A tyrosine sits on a β-strand of the target, a DUF4189 domain-containing protein from an Alphaproteobacteria bacterium. On one side of it lie phenylalanines and cysteines, and around it are scattered lysines and arginines. Facing this site is a helical minibinder of 66 residues. Every structure and every change in binding described here is calculated, and none is measured.

The target sequence: MELTKGFSKTALASAALALGFGFGAVPAQARDVCGWYAIAFCSKGSGPAYDFADRGWGQVIKTNAYRGFQRGFFCVVSGPQSQASAKRDARLARQNGVSRSAYVKRACTDESNVGD

The starting binder: NIDYEKTFKIAEILASLIAAIKTKEDLQKFRKAVREEIKKMNYDAREDLGTFLDLAVEDREEELSR

Predicted starting complex, target first:
Amino acid sequence: MELTKGFSKTALASAALALGFGFGAVPAQARDVCGWYAIAFCSKGSGPAYDFADRGWGQVIKTNAYRGFQRGFFCVVSGPQSQASAKRDARLARQNGVSRSAYVKRACTDESNVGD
Amino acid sequence: NIDYEKTFKIAEILASLIAAIKTKEDLQKFRKAVREEIKKMNYDAREDLGTFLDLAVEDREEELSR
Repeated sequence: MELTKGFSKTALASAALALGFGFGAVPAQARDVCGWYAIAFCSKGSGPAYDFADRGWGQVIKTNAYRGFQRGFFCVVSGPQSQASAKRDARLARQNGVSRSAYVKRACTDESNVGD
Repeated sequence: NIDYEKTFKIAEILASLIAAIKTKEDLQKFRKAVREEIKKMNYDAREDLGTFLDLAVEDREEELSR
């Protein structure tokens, strides 16, 4: 419970630090975009991932193009966004029954993969 | 070797167990026990399941406070 109390005080300052921390990554590519992702589902096959995404939460990514994800998967995600925003999306996915397994992760990808 | 498919299956099981816990005390005991098992896993699984566990336990603690 000490950590929980520390989180309350640190959450106000940590929210600012967490946002700044995301910009401290050293991207190797000039066009890299880094951010937080809420993740609801991952599969090796594209079919199950697209079937999952038909529920209306998130979009399918191929993880080979995203540094921070395990290679060789298709994942249904929401992002890139701030850590707080990604946590909110993951919480909503868990609470609304979209995915009881939803969580968050930071990743980087080429600019062309974002907004297309 | 715990990849994403196994990670999400494990997380679904943890979510079901967490939903059945009725007190904050039991929830914290559960979190500690799961953390010990997670430490034995590969790096990616430790990070992914650890983050999930923290978020799911936070949500359950809030539910139990209502």

That tyrosine is the target's Tyr103, and the binder approaches it with helices 1 and 3. Each variant is compared with the parent sequence, meaning the best design so far.

The first variant is p.Tyr4Phe + p.Thr51Asn. The binder's Tyr4 lies among the target's Cys42, Phe69, Gln70, Phe73 and Cys75 and hydrogen-bonds to Gln70 and Lys105, while its Thr51 rests against the target's Tyr103 and Val104. Predicted association is favored over the parent sequence, so both substitutions are kept. Phe4 fills the same pocket without the hydroxyl's hydrogen bonds, and Asn51 bonds to the backbone of Val104. A plain ring may suit this largely nonpolar pocket, and an amide the exposed strand backbone, but the credit cannot be divided.

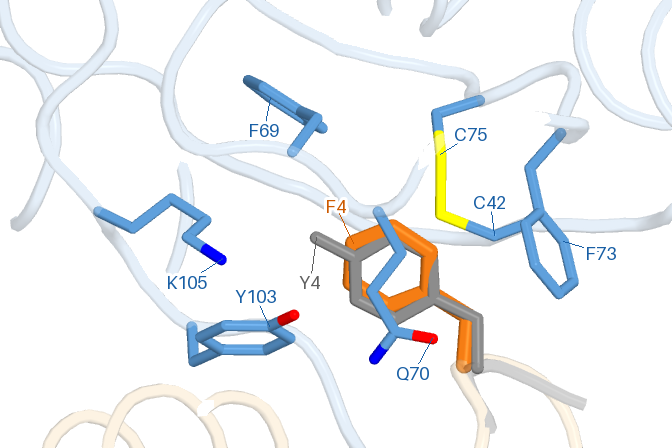
The p.Tyr4Phe substitution near the target's Cys42, Phe69, Gln70 and Phe73, with the old side chain gray, the new one orange and target residues blue. The close-ups each come from a single predicted structure, whose polar contacts are dashed; a bond that most other predictions lack is treated as absent in the text.

In p.Thr7Ile + p.Ala19Ser, both helix 1 residues being replaced have no lasting contact with the target. The variant's modelled grip is tighter than before, and it becomes the parent sequence. Ile7 brushes the target's Gln70 and Tyr103, while Ser19 stays clear. Extra hydrocarbon beside the tyrosine ring is a plausible reason, though the new contact is light.

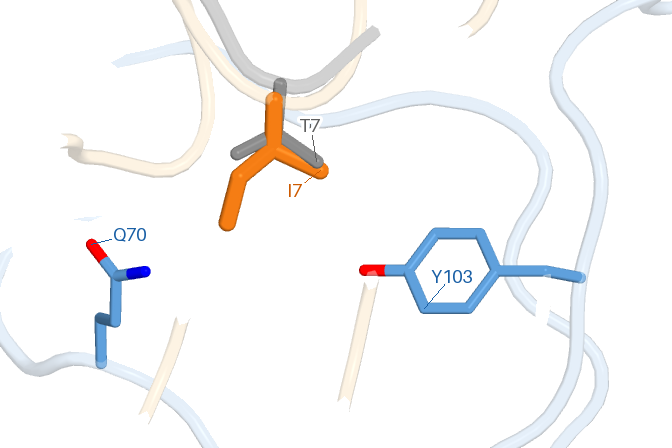
The p.Thr7Ile substitution beside the target's Gln70 and Tyr103.

The pair p.Phe52Ala + p.Asp59Ala shortens two helix 3 side chains. Phe52 leans on the target's Ser101 and Tyr103, and Asp59 forms salt bridges with its Arg91 and Arg94. In simulations of the complex, the variant binds about as favorably as the parent sequence, which stays. Ala52 still reaches Tyr103, but Ala59 only grazes Arg91. Neither the ring nor those salt bridges seem indispensable, perhaps because the binder's Ile7 and Leu55 settle more closely against the target.

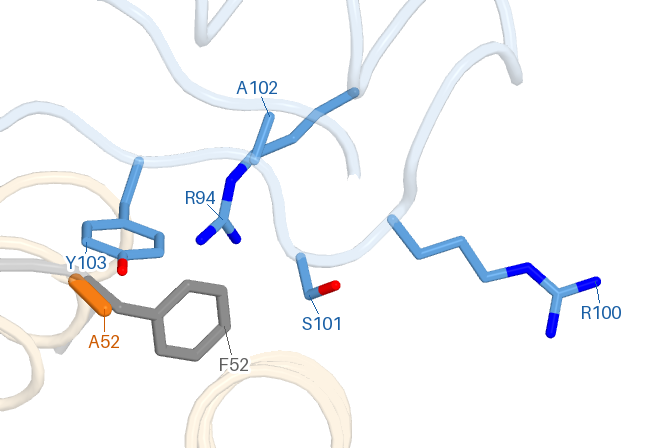
The p.Phe52Ala substitution with the target's Ser101 and Tyr103.

Next, p.Asn42Asp + p.Tyr43Pro + p.Arg66Gln alters the binder's loop before helix 3, the start of that helix and the C-terminus, all away from the interface. The computation gives tighter binding, and all three are carried forward. The new residues make no lasting target contact either, and the only addition is a hydrogen bond from the binder's Ile2 backbone to the target's Gln70. The contacts explain little here. Aspartate followed by proline often stabilizes the start of a helix, and a more negative binder may suit this basic site.

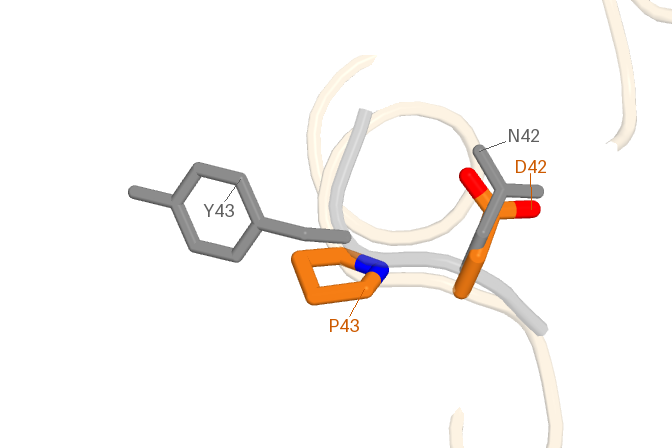
The p.Asn42Asp and p.Tyr43Pro substitutions, with no target residue close enough to draw.

In p.Ile2Leu + p.Glu12Tyr + p.Lys32Ala, the best-connected residue replaced is Glu12, which forms a salt bridge with the target's Arg100 and hydrogen bonds with its Ser101. Ile2 bonds to the target's Gln70 through its backbone, and Lys32 is off the interface. Predicted association is on par with the parent sequence, so nothing is kept. Leu2 retains the backbone bond and Ala32 remains uninvolved. Tyr12 gives up the salt bridge but still lies against Arg100, where a ring may compensate for the lost charge.

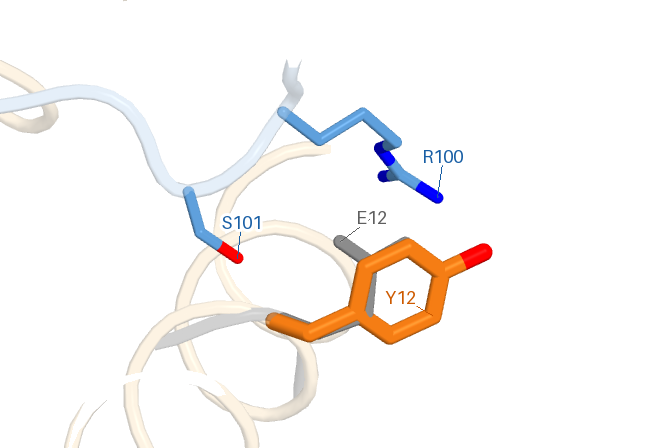
The p.Glu12Tyr substitution next to the target's Arg100 and Ser101.

With p.Glu12Tyr + p.Leu17Met, the same glutamate is replaced along with a helix 1 leucine that does not engage the target. The expected grip is no tighter or looser than before, and the parent sequence stands. Met17 finds no partner, and Tyr12 again meets the target's Arg100 and keeps its backbone bond to Ser101. That bond needs no particular side chain, which may help explain the tolerance.

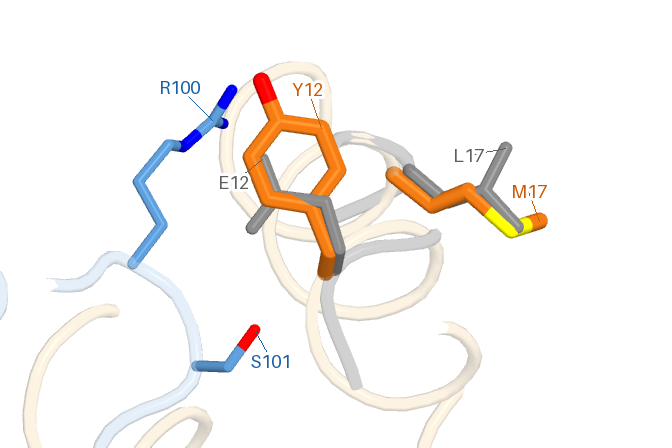
The p.Glu12Tyr and p.Leu17Met substitutions, with the target's Arg100 and Ser101.

The variant p.Glu12Tyr + p.Glu61Leu removes two negative charges, the one paired with the target's Arg100 and an unpaired one on helix 3. In simulations it binds as favorably as the parent sequence and is set aside. Tyr12 sits as before, Leu61 stays off the target, and the binder's Glu47 picks up a salt bridge to the target's Lys105. Apparently not every acidic group is needed.

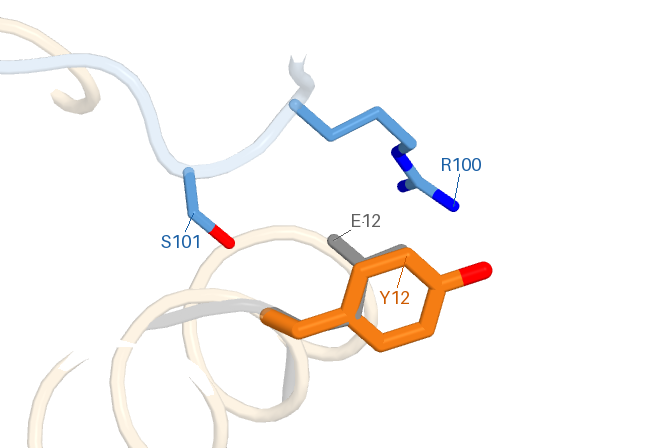
The p.Glu12Tyr substitution facing the target's Arg100 and Ser101.

In p.Ala15Ser + p.Asp44Phe, the outgoing Ala15 touches the target's Arg100, and Asp44 skims its Gln70. Computed binding is essentially unaltered, so neither is adopted. Ser15 hydrogen-bonds to the backbone of Arg100, and Phe44 rests on Gln70. Both contacts are at the margins of the site, where they may be worth little more than the contacts with water that they replace.

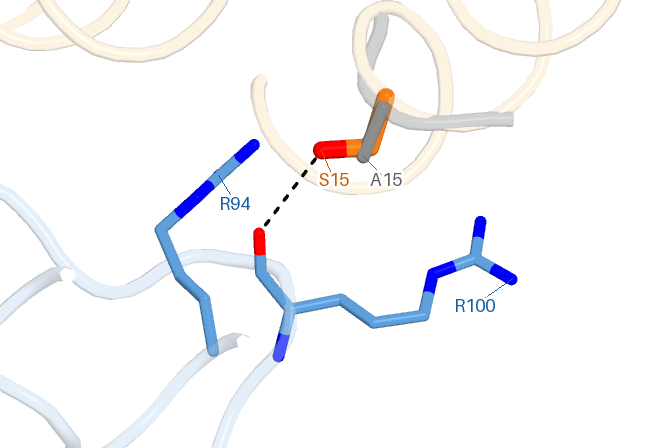
The p.Ala15Ser substitution near the target's Arg94 and Arg100.

The pair p.Ile7Arg + p.Phe52Leu replaces two binder residues that touch the target's Tyr103, with Phe52 also reaching its Ser101. Predicted association is strongly disfavored relative to the parent sequence, and the variant is dropped. Arg7 lands near the target's Lys105, Leu52 touches only Tyr103, and the binder loses backbone-mediated hydrogen bonds to the target's Ser101 and Val104. Since alanine was tolerated at position 52, repulsion between Arg7 and Lys105 is the likelier cause, though leucine's branched shape could contribute.

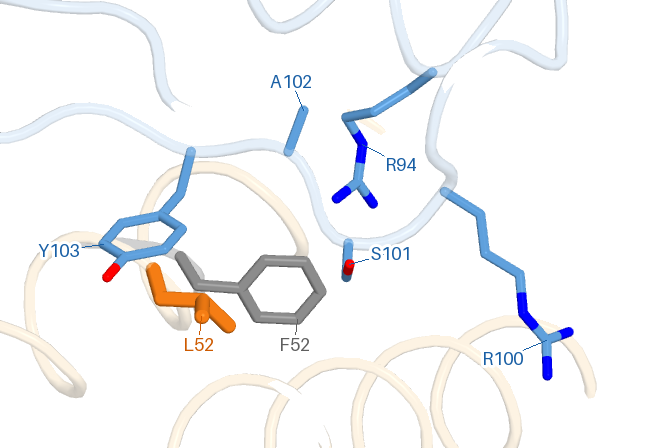
The p.Phe52Leu substitution beside the target's Ser101 and Tyr103.

Now consider p.Phe8Tyr + p.Phe52Arg. The binder's Phe8 nestles among the target's Ile39, Ala40, Phe41, Cys42, Ser101 and Tyr103, and Phe52 shares the last two. The modelled grip is far looser than before, and the parent sequence stays. No reliable placement of the binder emerges, so there are no new contacts to read. A hydroxyl in a snug nonpolar pocket and a positive charge near the target's arginines are both reasonable suspects.

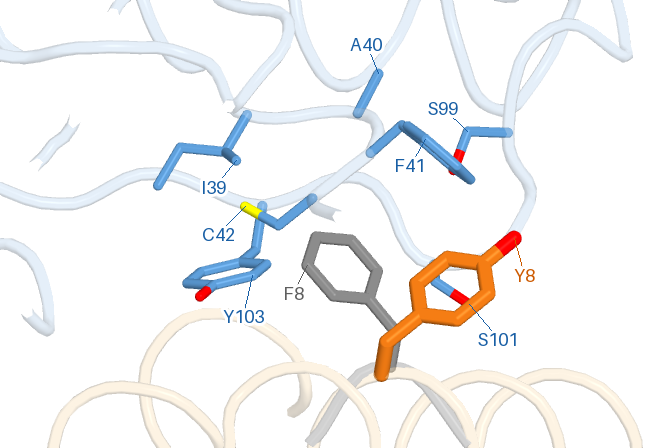
The p.Phe8Tyr substitution laid onto the parent sequence's pose, among the target's Ile39, Ala40, Phe41, Cys42 and Tyr103.

In p.Glu12Tyr + p.Ser16Gly + p.Arg46Lys, the binder gives up both Glu12's salt bridge and Ser16's hydrogen bond to the target's Arg100, while Arg46 has no contact to lose. The simulated variant binds as favorably as the parent sequence and is not retained. Tyr12 lies along Arg100, Gly16 hardly reaches it, and Lys46 stays away. This loop arginine seems undemanding about its polar partners.

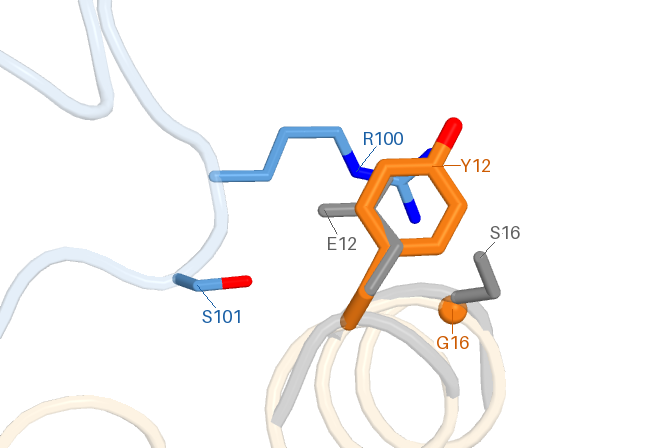
The p.Glu12Tyr and p.Ser16Gly substitutions with the target's Arg100 and Ser101.

The variant p.Phe8Ser + p.Phe52Thr puts small polar side chains in place of the two rings that meet the target's Ser101 and Tyr103. Computed binding is much weaker, and the variant is discarded. The model cannot settle on a bound arrangement. Given that position 52 managed with alanine, emptying the pocket around Phe8 is the more probable cause, although it is not tested alone.

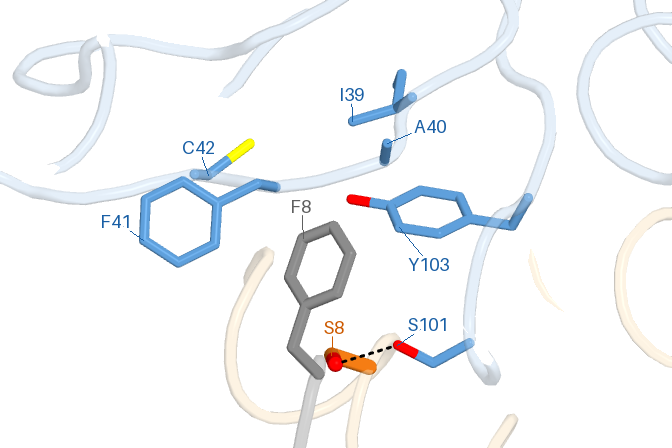
The p.Phe8Ser substitution amid the target's Ile39, Ala40, Phe41, Cys42, Ser101 and Tyr103.

With p.Asp48Lys + p.Phe52Gln, Phe52 is replaced together with Asp48, which hydrogen-bonds to the target's Tyr103 and forms a salt bridge with its Lys105. Association is predicted to be heavily disfavored, so the parent sequence holds. Again the binder has no trustworthy position. Reversing the charge would set lysine against lysine, a likely penalty, and glutamine may add another by bringing a polar group against the tyrosine ring.

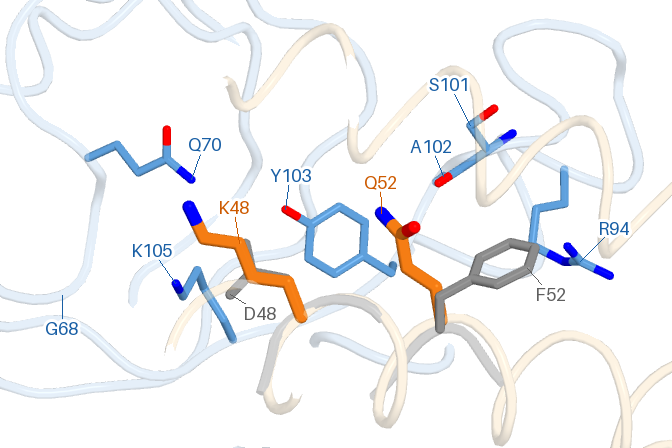
The p.Asp48Lys and p.Phe52Gln substitutions laid onto the parent sequence's pose, with the target's Ser101, Tyr103 and Lys105.

In p.Ile7Leu + p.Leu55Pro, Ile7 starts out against the target's Tyr103 and Leu55 against its Lys87 and Arg91. The predicted grip is looser than before, and the pair is rejected. Leu7 only skims the target's Gln70 and Tyr103, Pro55 retains just Lys87, and the binder's Glu58 loses its salt bridge to Arg91. Proline lacks the backbone NH that a helix relies on, so it may distort helix 3.

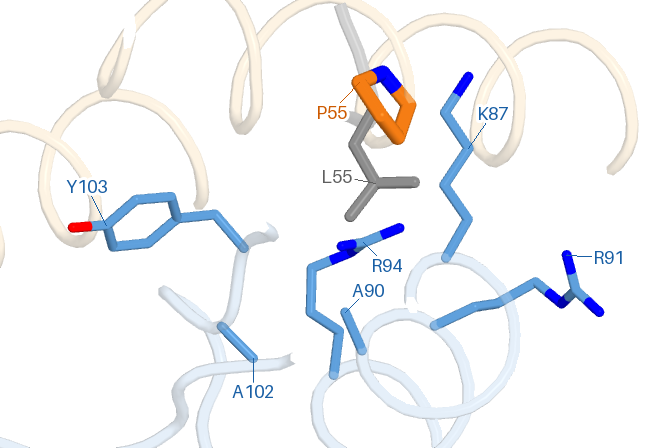
The p.Leu55Pro substitution near the target's Lys87, Ala90, Arg91 and Arg94.

The pair p.Ile2Ser + p.Phe4Leu changes two residues whose backbones bond to the target's Gln70, with Phe4 also filling the pocket by the target's Phe69 and Phe73. In simulations the variant binds as favorably as the parent sequence, which remains in place. Both backbone bonds survive. Leu4 keeps the target's Cys42 and Phe73 but misses Phe69 and Cys75, while the binder's Asp3 and Glu5 gain contacts with the target's Lys44. A smaller nonpolar side chain seems sufficient here, possibly with their help.

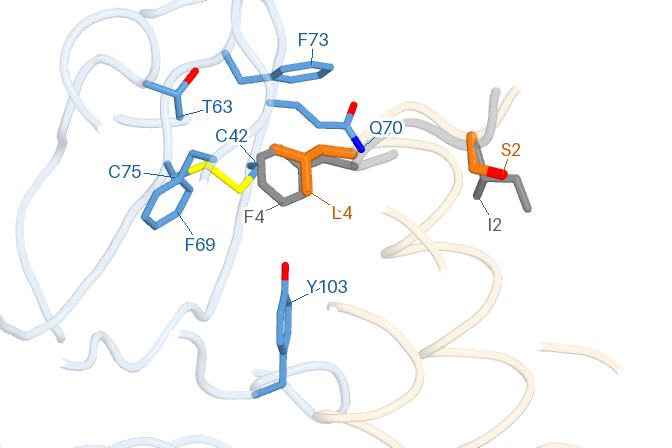
The p.Phe4Leu and p.Ile2Ser substitutions with the target's Cys42, Phe69, Gln70, Phe73 and Cys75.

In p.Phe8Tyr + p.Leu55Ala, Phe8 comes from the pocket lined by the target's Ile39 to Cys42, and Leu55 from between its Lys87 and Arg91. The calculation gives far weaker binding, and neither is kept. Tyr8 holds on to only the target's Phe41 and Ser101, Ala55 just brushes its Arg94, and the binder's Glu58 loses its salt bridges. The hydroxyl may keep the ring from seating while alanine loosens helix 3.

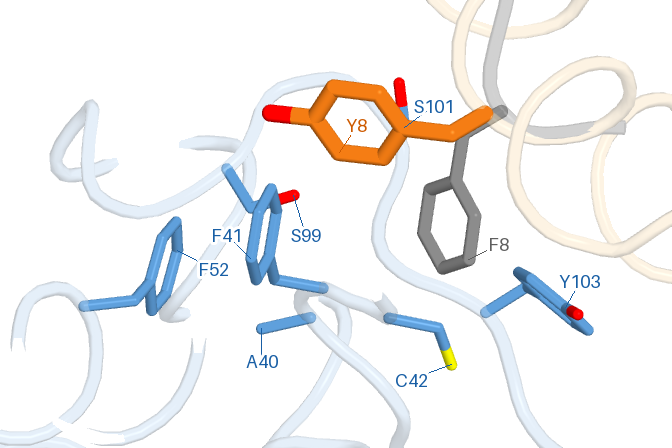
The p.Phe8Tyr substitution beside the target's Ala40, Phe41, Cys42, Ser101 and Tyr103.

The variant p.Phe4Tyr + p.Phe52Trp + p.Leu55Met alters residues facing, respectively, the target's Phe69 pocket, its Ser101 and Tyr103, and its Lys87 and Arg91. Predicted association is strongly disfavored relative to the parent sequence, which is retained. Yet Tyr4 stays in the pocket, Trp52 adds hydrogen bonds to the target's Arg94 and Arg100, and Met55 spreads as far as its Val104. The contacts do not readily explain the result, though the binder's Phe8 slips off the target's Ile39, suggesting that added bulk displaces helix 1.

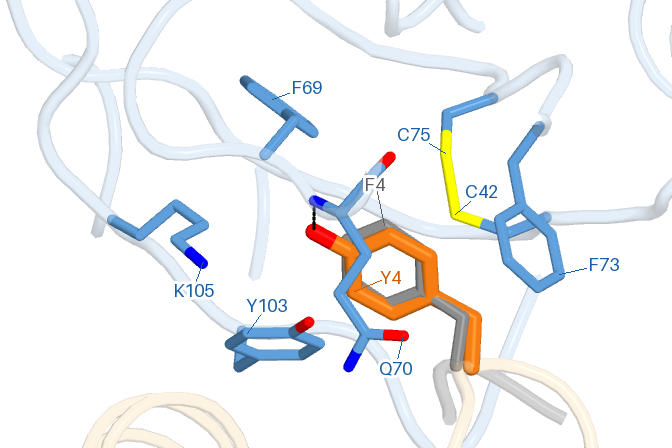
The p.Phe4Tyr substitution among the target's Cys42, Phe69, Gln70, Phe73 and Cys75.

With p.Phe4Tyr + p.Phe8His, both pocket-filling rings of helix 1, on either side of the target's Cys42, become more polar. The expected grip is looser than before, so the parent sequence is unchanged. Tyr4 keeps its neighbors and bonds to the backbone of the target's Gln70. His8 bonds to the target's Ser101 and touches its Tyr103, but loses Ile39 through Cys42. Those hydrogen bonds probably cannot repay the lost nonpolar contact.

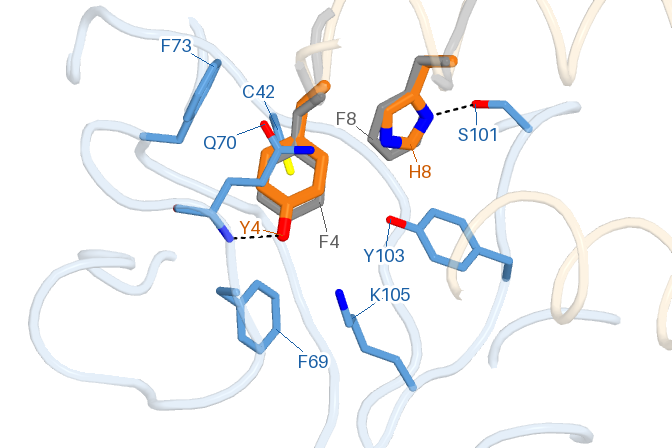
The p.Phe4Tyr and p.Phe8His substitutions with the target's Cys42, Phe69, Gln70, Ser101 and Tyr103.

In p.Asp48Asn + p.Ala56Lys, Asp48 is paired with the target's Tyr103 and Lys105, and Ala56 lightly touches its Arg94. The simulated variant binds much less favorably than the parent sequence and is left behind. Asn48 hydrogen-bonds to Tyr103 and Lys105 but cannot form the salt bridge, and Lys56 brings a positive charge up to Arg94. Helix 1 also loses backbone bonds to the target's Ser101. Either change in charge could be responsible.

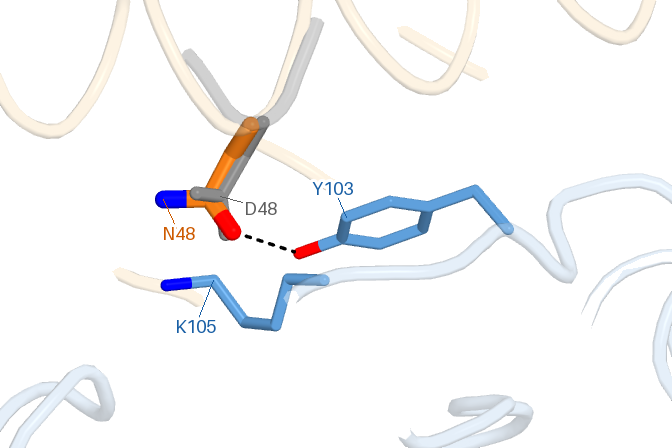
The p.Asp48Asn substitution with the target's Tyr103 and Lys105.

The best design overall carries p.Tyr4Phe + p.Thr7Ile + p.Ala19Ser + p.Asn42Asp + p.Tyr43Pro + p.Thr51Asn + p.Arg66Gln. It is predicted to bind far better than the starting binder, with a confidently modelled interface.

Its sequence: NIDFEKIFKIAEILASLISAIKTKEDLQKFRKAVREEIKKMDPDAREDLGNFLDLAVEDREEELSQ

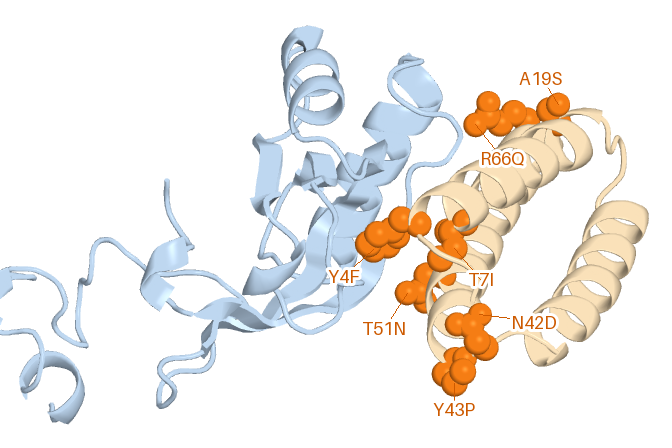
The whole final complex, with the target pale blue, the binder pale orange and the side chains that differ from the start as orange spheres.

The predictions favor a nonpolar center with acidic residues around it, though every substitution was tested in company. On helix 1, they favor phenylalanine at position 8, between the target's Ile39 to Cys42 strand and Tyr103, and every variant replacing it fares worse. Position 4 suits phenylalanine or leucine, and position 7 isoleucine. On helix 3, they favor Asp48 facing the target's Tyr103 and Lys105, Asn51 on the backbone of its Val104, and Leu55 against its Lys87 and Arg91. Position 52 works with phenylalanine or alanine, while its other replacements appear only in much poorer variants. Asp42 and Pro43 are worth keeping as part of a favorable change away from the interface.

There is more freedom at binder positions 2, 12, 15, 16, 44 and 59. What the predictions discourage is a polar or undersized side chain at position 8, proline within the contact stretch of helix 3, and positive charge at positions 7, 48 or 56, where it would face the target's Lys105 or Arg94.